Interviewer: The target is an alphaproteobacterial ATP-dependent protease peptidase subunit, possibly just one domain of it: MKTVWMALGLVALCGSAAAQSACDWGNMRSEGSDENRELVVTNAVGDRSARLYWIDFDGKPVFYAEIPPNGRHVQQTLRRHVWIAENSYGYCDVIFTVENNVEIVIR

The starting binder is a nanobody: QVQLVESGGGLVQPGGSLRLSCAASRSITRTTDVGWYRQAPGKERESVASHSFLTGTNYADSVKGRFTISRDNAKNTVYLQMNSLKPEDTAVYYCTTTDPPSGLRSWGQGTQVTVSS

Backbone model:
Amino acid sequence: MKTVWMALGLVALCGSAAAQSACDWGNMRSEGSDENRELVVTNAVGDRSARLYWIDFDGKPVFYAEIPPNGRHVQQTLRRHVWIAENSYGYCDVIFTVENNVEIVIR
Amino acid sequence: QVQLVESGGGLVQPGGSLRLSCAASRSITRTTDVGWYRQAPGKERESVASHSFLTGTNYADSVKGRFTISRDNAKNTVYLQMNSLKPEDTAVYYCTTTDPPSGLRSWGQGTQVTVSS
């Protein structure tokens, strides 16, 4: 009998969720705003840095900070601005749009 | 903190020209908004010229056609070319920049321009 087992265990649903690749922010871009926000980035990874980029009004990345292993960075920003962080190997740690004051922890 | 230092001010006769420079202590990029303001004695500070990445170049009506803002990002420098100067252009001129991701504005200390015969 062909077992259904399959699907469950196999679909690798178990498979995995995460891929190690550069950030892909698609068509995202920062939008003009005058609403001040504070972004805190804590790099909880002990063996590699994180590089923080602002995605400009044309969707292009602009480097702003390198956050060392176990480091913390405070960034003044604005609501609706887009940020990414990539580790020193070029893999994406996070992509987000600022709505509220926020702390992002990179693990 | 960005430090801005203006230079090029001085005394000039009506109809003359001056070019103001503003040196920035750190890099300015194509997305950095830049501008010039002025303040005459007894008056409020007013915008003279600006270049914004989002809204382009703007001039106060009183200087249109006579003043030109420009910049050289490789030299971290902003310029104001002032032609056909009039006595009413007499003021302290201030350079300013705005950091786009934070909205933080920096100001220079100012340079005096005096237009007098």

With each chain numbered sequentially, how does it sit?

Designer: It lies across target strands and the loop bearing Phe57 and Asp58. In the binder's CDR1, Arg30 forms salt bridges with target Asp56 and Asp58. In CDR2, Phe53 and Leu54 rest against target Phe57. CDR3 reaches the target's Trp54, Tyr64, Trp83 and the stretch from Gln76 to Leu78. All structures and binding effects here are predictions, and may be mistaken.

Interviewer: The first round is p.Phe53Leu + p.Asp99Ile + p.Ser102Asn. What happens?

Designer: Binder Phe53 touches target Phe57 and Asp58, Asp99 hydrogen-bonds to target Tyr64, and Ser102 meets target Gln76. The calculation strongly disfavors the combination and finds no reliable pose. Isoleucine cannot make that hydrogen bond, but no substitution can be blamed individually.

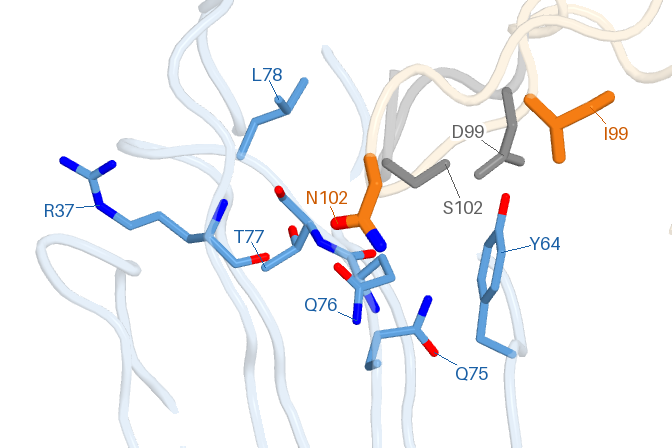
The substitutions p.Ser102Asn + p.Asp99Ile, overlaid on the earlier pose near target Tyr64 and Gln76, with old side chains gray, new ones orange and target residues blue. The close-ups each come from a single predicted structure, whose polar contacts are dashed; the description keeps to bonds found in a majority of the models.

Interviewer: And p.Pro100Ile?

Designer: Binder Pro100 lies against target Trp54 and Phe57. Replacing it in the starting design is heavily disfavored, leaving the binding position uncertain. Both side chains are nonpolar, and the contacts offer no explanation.

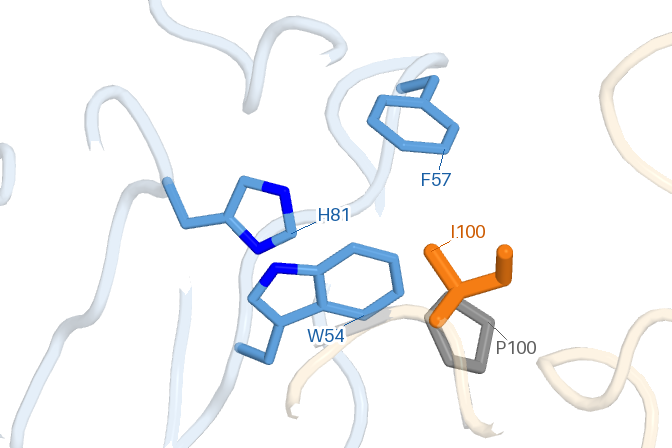
The site of p.Pro100Ile, with target Trp54, Phe57 and His81.

Interviewer: What about its neighbor, with p.Pro101Met?

Designer: Binder Pro101 nestles among target Trp54, Tyr64 and Trp83, with backbone hydrogen bonds to Thr77 and Leu78. Methionine is strongly disfavored, and no convincing complex emerges. Proline's compact ring probably fits the aromatic surface while holding the backbone in shape.

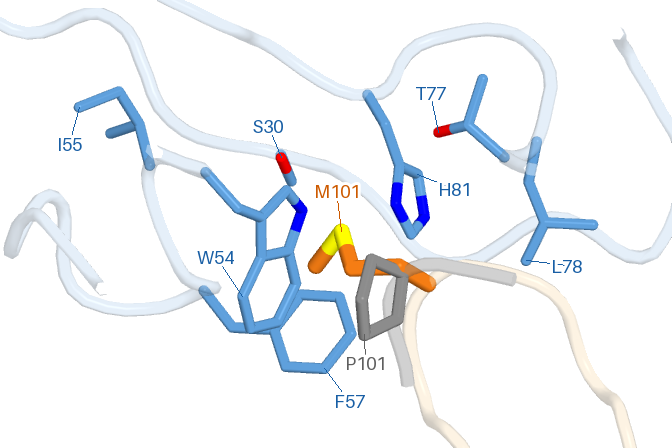
An overlay of p.Pro101Met on the earlier pose, near target Trp54, Thr77 and Leu78.

Interviewer: How does p.Arg30Asp + p.Pro100Val + p.Ser102Phe fare?

Designer: Binder Arg30 pairs with target Asp56 and Asp58, Pro100 touches Trp54 and Phe57, and Ser102 touches Gln76. The set is sharply disfavored, with no dependable placement. Aspartate might be repelled by those target acids, though its effect isn't isolated.

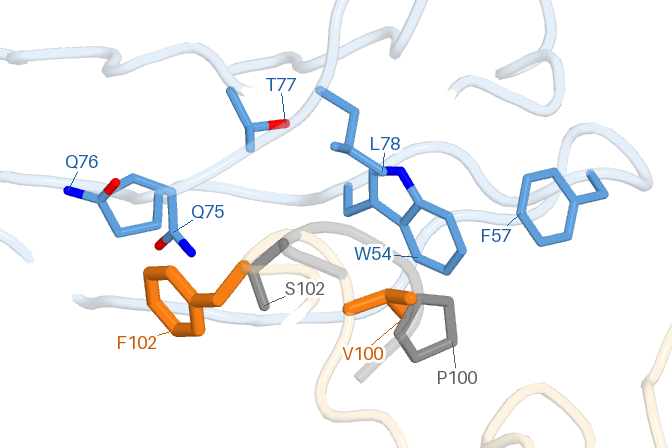
The substitutions p.Pro100Val + p.Ser102Phe on the earlier pose, near target Trp54, Phe57 and Gln76.

Interviewer: Over in CDR2, what does p.Leu54Tyr do?

Designer: Binder Leu54 touches only target Phe57. The calculation strongly favors tyrosine, making this the best design so far. The new residue spans target Trp54, Asp56, Phe57 and Asp58, and hydrogen-bonds to Asp56. A ring tipped with a hydroxyl seems well suited to this mixed aromatic and acidic patch. Elsewhere, binder Asp99 now packs against target Tyr64, while Arg30 loses its salt bridge to target Asp58 and Phe53 leaves target Phe57.

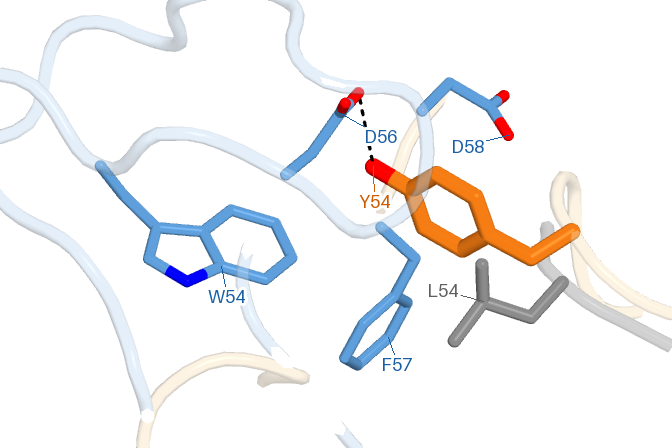
The site of p.Leu54Tyr, with the old binder overlaid on the new pose, beside target Trp54, Asp56, Phe57 and Asp58.

Interviewer: With Tyr54 carried forward, what about p.Leu104Gln?

Designer: Binder Leu104 leans on target Gln76. The substitution is strongly disfavored here. Glutamine only grazes Gln76, so lost packing may contribute, although that small change hardly explains so large an effect.

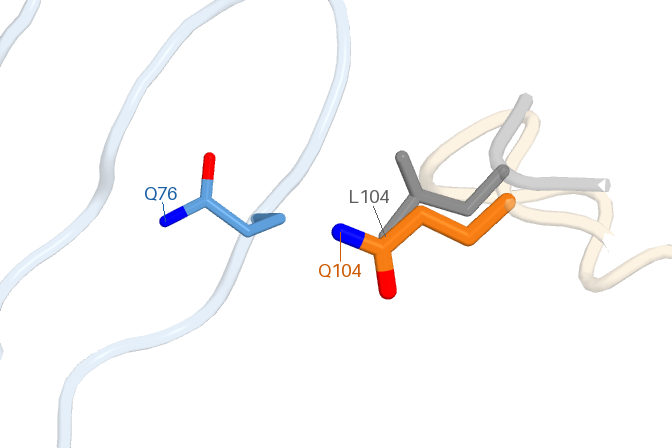
The site of p.Leu104Gln, beside target Gln76.

Interviewer: Next is p.Pro100Val + p.Ser102Tyr + p.Leu104Phe.

Designer: Binder Pro100 contacts target Trp54 and Phe57, while Ser102 and Leu104 both contact target Gln76. Together these substitutions are heavily disfavored by the calculation, and the pose is unresolved. The added rings might crowd the interface, but the causes can't be separated.

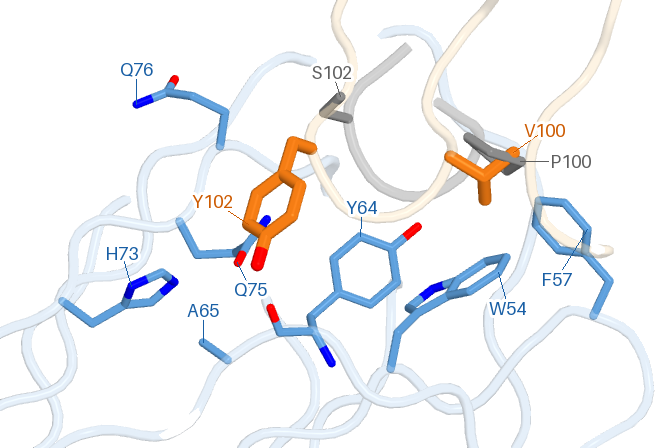
The substitutions p.Pro100Val + p.Ser102Tyr on the earlier pose, near target Trp54, Phe57 and Gln76.

Interviewer: What does p.Pro101Thr give?

Designer: Binder Pro101 still sits against the target's aromatic cluster and bonds to Thr77 and Leu78. Threonine is strongly disfavored, without a trustworthy pose. It is close to proline in size, which suggests that the ring's rigidity or nonpolar surface matters.

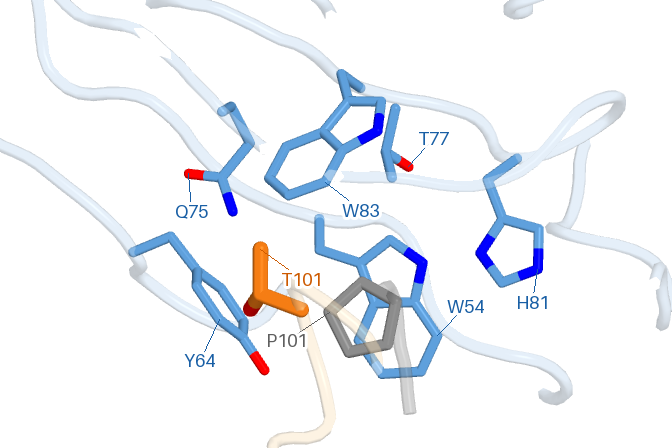
An overlay of p.Pro101Thr on the earlier pose, among target Trp54, Tyr64 and Trp83.

Interviewer: And p.Thr31Ser, in CDR1?

Designer: In the best design so far, binder Thr31 just brushes target Asp56 and Val62. Serine is neither favored nor disfavored to any real degree, so threonine stays. Ser31 packs against target Trp54 and Phe57 and hydrogen-bonds to the Phe57 backbone, and binder Arg30 regains target Asp58. But binder Tyr54 loses target Asp56 and Asp58, hydrogen bond included, so gains and losses may cancel.

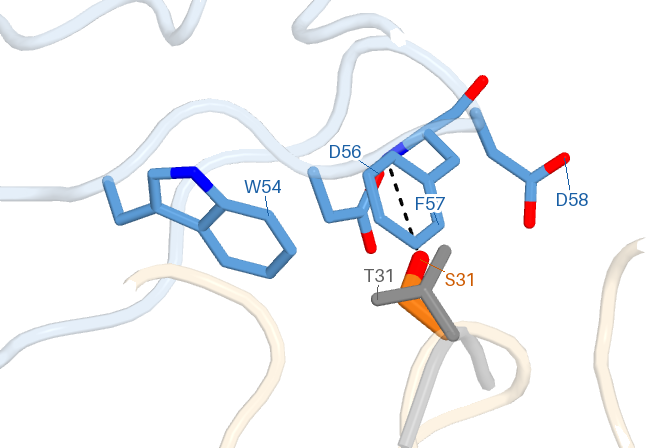
The site of p.Thr31Ser, with the old binder overlaid on the new pose, near target Trp54, Asp56 and Phe57.

Interviewer: How about p.Pro101Arg?

Designer: This replaces the binder proline lying against target Trp54, Tyr64 and Trp83. The calculation strongly disfavors it and cannot place the binder with confidence. Arginine can stack on aromatic rings, but it is probably too long and flexible for this spot.

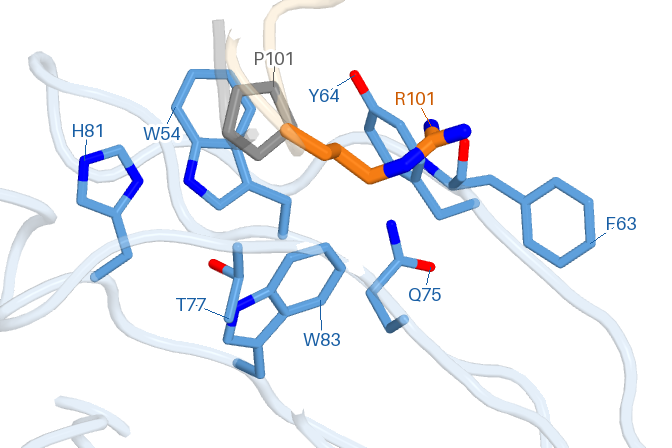
An overlay of p.Pro101Arg on the earlier pose, among target Trp54, Tyr64 and Trp83.

Interviewer: What comes of p.Thr31Ser + p.Pro100Ile + p.Leu104Gln?

Designer: Binder Thr31 skims target Asp56 and Val62, Pro100 rests on Trp54 and Phe57, and Leu104 on Gln76. The combination is favored and becomes the best design so far. Ser31 now packs against target Trp54 and Tyr64, hydrogen-bonding to the latter. Ile100 keeps proline's partners, and Gln104 scarcely reaches target Gln76. Binder Arg30 recovers its salt bridge to target Asp58 and touches Val62, though it nears the like-charged Lys60.

None of these substitutions helped alone, although Ile100 was tried before Tyr54 was present. Their effects apparently depend on their surroundings, and none can take the credit.

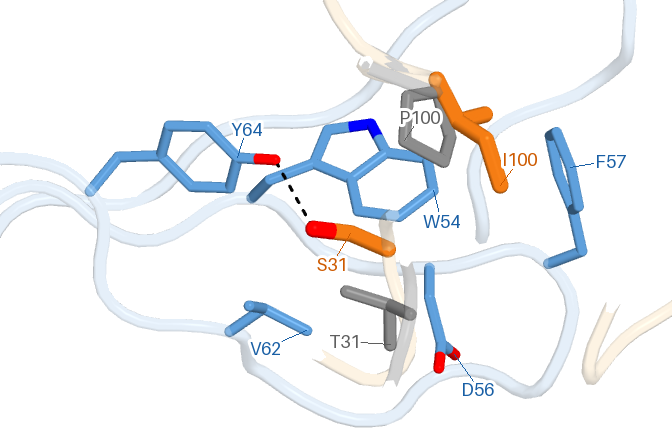
The substitutions p.Pro100Ile + p.Thr31Ser, with target Trp54, Phe57, Val62 and Tyr64.

Interviewer: Keeping that trio, what does p.Ser102Leu do?

Designer: Binder Ser102 sits against target Gln76. Leucine is disfavored by the calculation. It still touches Gln76, but neighboring Pro101 loses its backbone hydrogen bonds to target Thr77 and Leu78. The extra bulk may nudge the loop away from that strand.

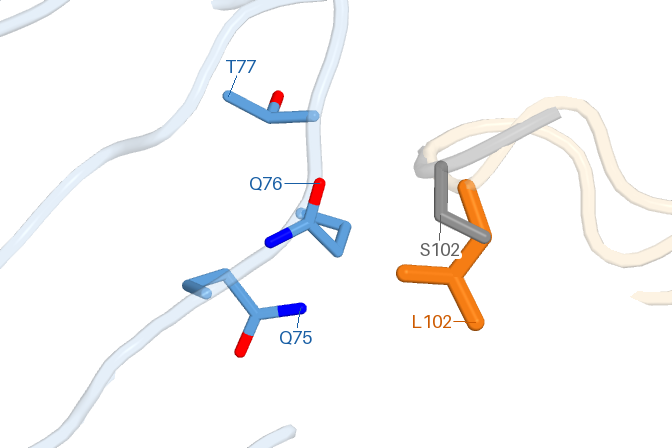
The site of p.Ser102Leu, beside target Gln75, Gln76 and Thr77.

Interviewer: And p.Pro101Tyr?

Designer: Binder Pro101 has its same aromatic neighbors and backbone bonds. Tyrosine is sharply disfavored, and no credible pose results. Like the other replacements, it gives up proline's backbone constraint, and its large ring may not fit.

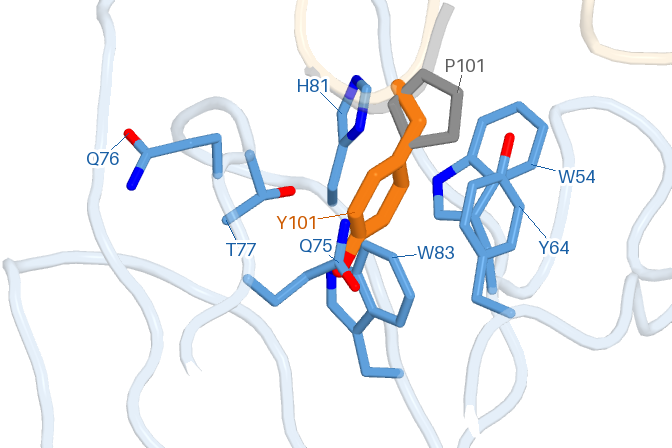
An overlay of p.Pro101Tyr on the earlier pose, among target Trp54, Tyr64 and Trp83.

Interviewer: What happens with p.Arg30Tyr?

Designer: Binder Arg30 forms salt bridges with target Asp56 and Asp58, touches Val62 and lies near Lys60. The calculation strongly disfavors the swap. Tyrosine makes only glancing contact with Asp56. Pairing with the target's acids likely matters more than escaping the nearby lysine.

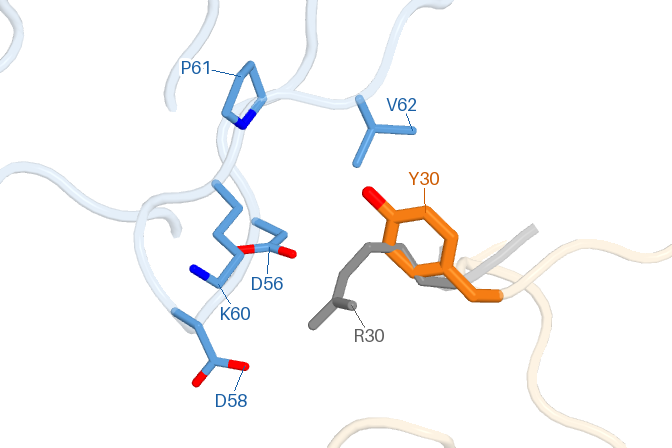
The site of p.Arg30Tyr, with target Asp56, Asp58, Lys60 and Val62.

Interviewer: And the opposite exchange in CDR2, p.Tyr54Arg?

Designer: Binder Tyr54 hydrogen-bonds to target Asp56 and covers Asp56, Phe57 and Asp58. Arginine is heavily disfavored. It touches only Phe57, forming no salt bridge despite the nearby acids. Binder Thr29 gains contact with target Val62, but Arg30 loses it, and Pro101 loses its bond to target Thr77. As with leucine, the missing ring and hydroxyl are the likely problem.

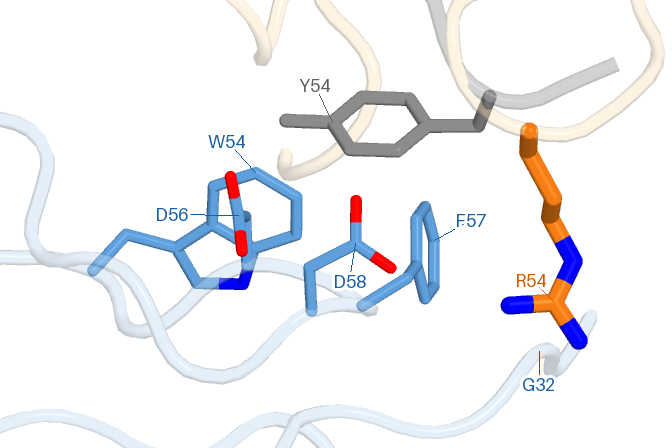
The site of p.Tyr54Arg, with target Trp54, Asp56, Phe57 and Asp58.

Interviewer: How does p.Asp99Thr turn out?

Designer: Binder Asp99 both packs against and hydrogen-bonds to target Tyr64. Threonine is strongly disfavored, leaving the pose in doubt. Its hydroxyl may be a poor stand-in for a carboxylate as the tyrosine's partner.

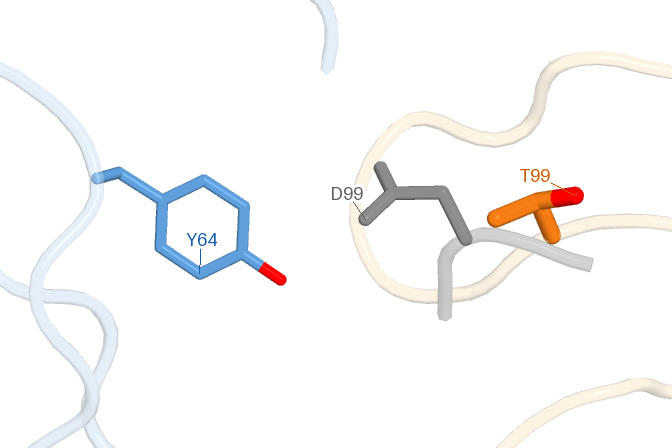
The site of p.Asp99Thr, beside target Tyr64.

Interviewer: What about p.Ser102Gln?

Designer: Binder Ser102 is still touching target Gln76. The calculation strongly disfavors glutamine and settles on no clear arrangement. Since both polar glutamine and nonpolar leucine fall short, size looks like the shared difficulty.

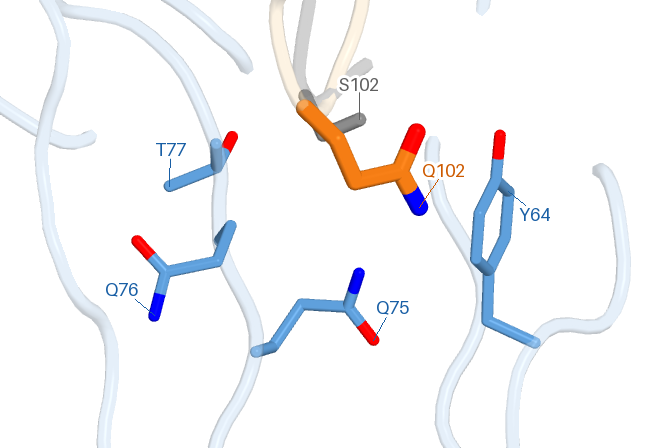
An overlay of p.Ser102Gln on the earlier pose, near target Tyr64, Gln76 and Thr77.

Interviewer: And p.Ser31Ala?

Designer: Binder Ser31 packs against target Trp54 and Tyr64 and hydrogen-bonds to Tyr64. Alanine is favored, giving a new best design so far. It gives up the hydrogen bond but keeps the packing and adds target Val62. A methyl group probably suits this largely nonpolar surface better than a hydroxyl, which must shed water to sit there.

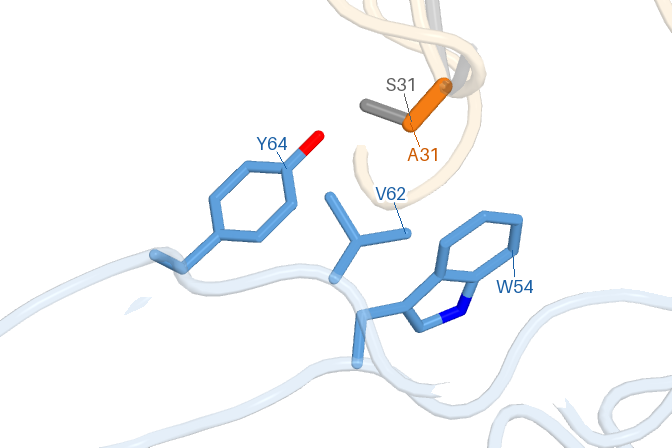
The site of p.Ser31Ala, with target Trp54, Val62 and Tyr64.

Interviewer: Which design comes out best overall?

Designer: That one, carrying p.Thr31Ala + p.Leu54Tyr + p.Pro100Ile + p.Leu104Gln. The calculation strongly favors it over the start and is confident of its interface. Its sequence is: QVQLVESGGGLVQPGGSLRLSCAASRSITRATDVGWYRQAPGKERESVASHSFYTGTNYADSVKGRFTISRDNAKNTVYLQMNSLKPEDTAVYYCTTTDIPSGQRSWGQGTQVTVSS

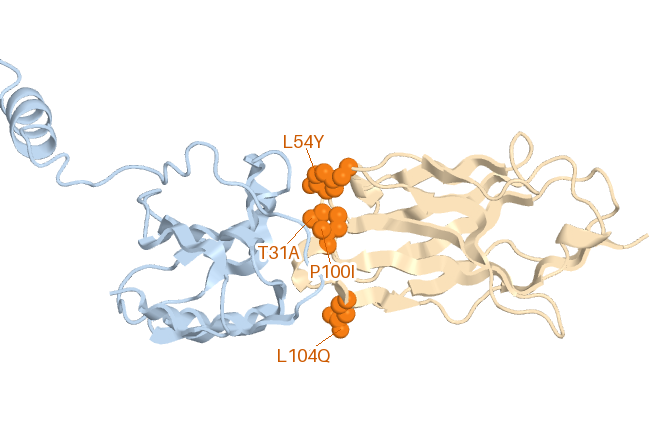
The whole final complex, with the target pale blue, the binder pale orange and side chains that differ from the start as orange spheres.

Interviewer: So what does this target want from a binder?

Designer: The predictions favor compact, nonpolar side chains on its aromatic surface. Binder Pro101 meets target Trp54, Tyr64 and Trp83, with final backbone hydrogen bonds to Thr77, Leu78 and His81. Binder Ala31 fits against target Trp54, Val62 and Tyr64. Binder Ile100 covers target Trp54 and Phe57, though it is favored only in combination, as is Gln104.

Around that surface, they favor specific polar partners: binder Tyr54 lying across the target's Phe57 loop and bonding to Asp56, Arg30 pairing with that same aspartate, and Asp99 bonding to target Tyr64. Beside target Gln76, they prefer a small serine at binder position 102.

On these predictions, avoid replacing binder Pro101, enlarging Ser102, removing the charge from Arg30 or Asp99, or trading the ring of Tyr54 for a positive charge.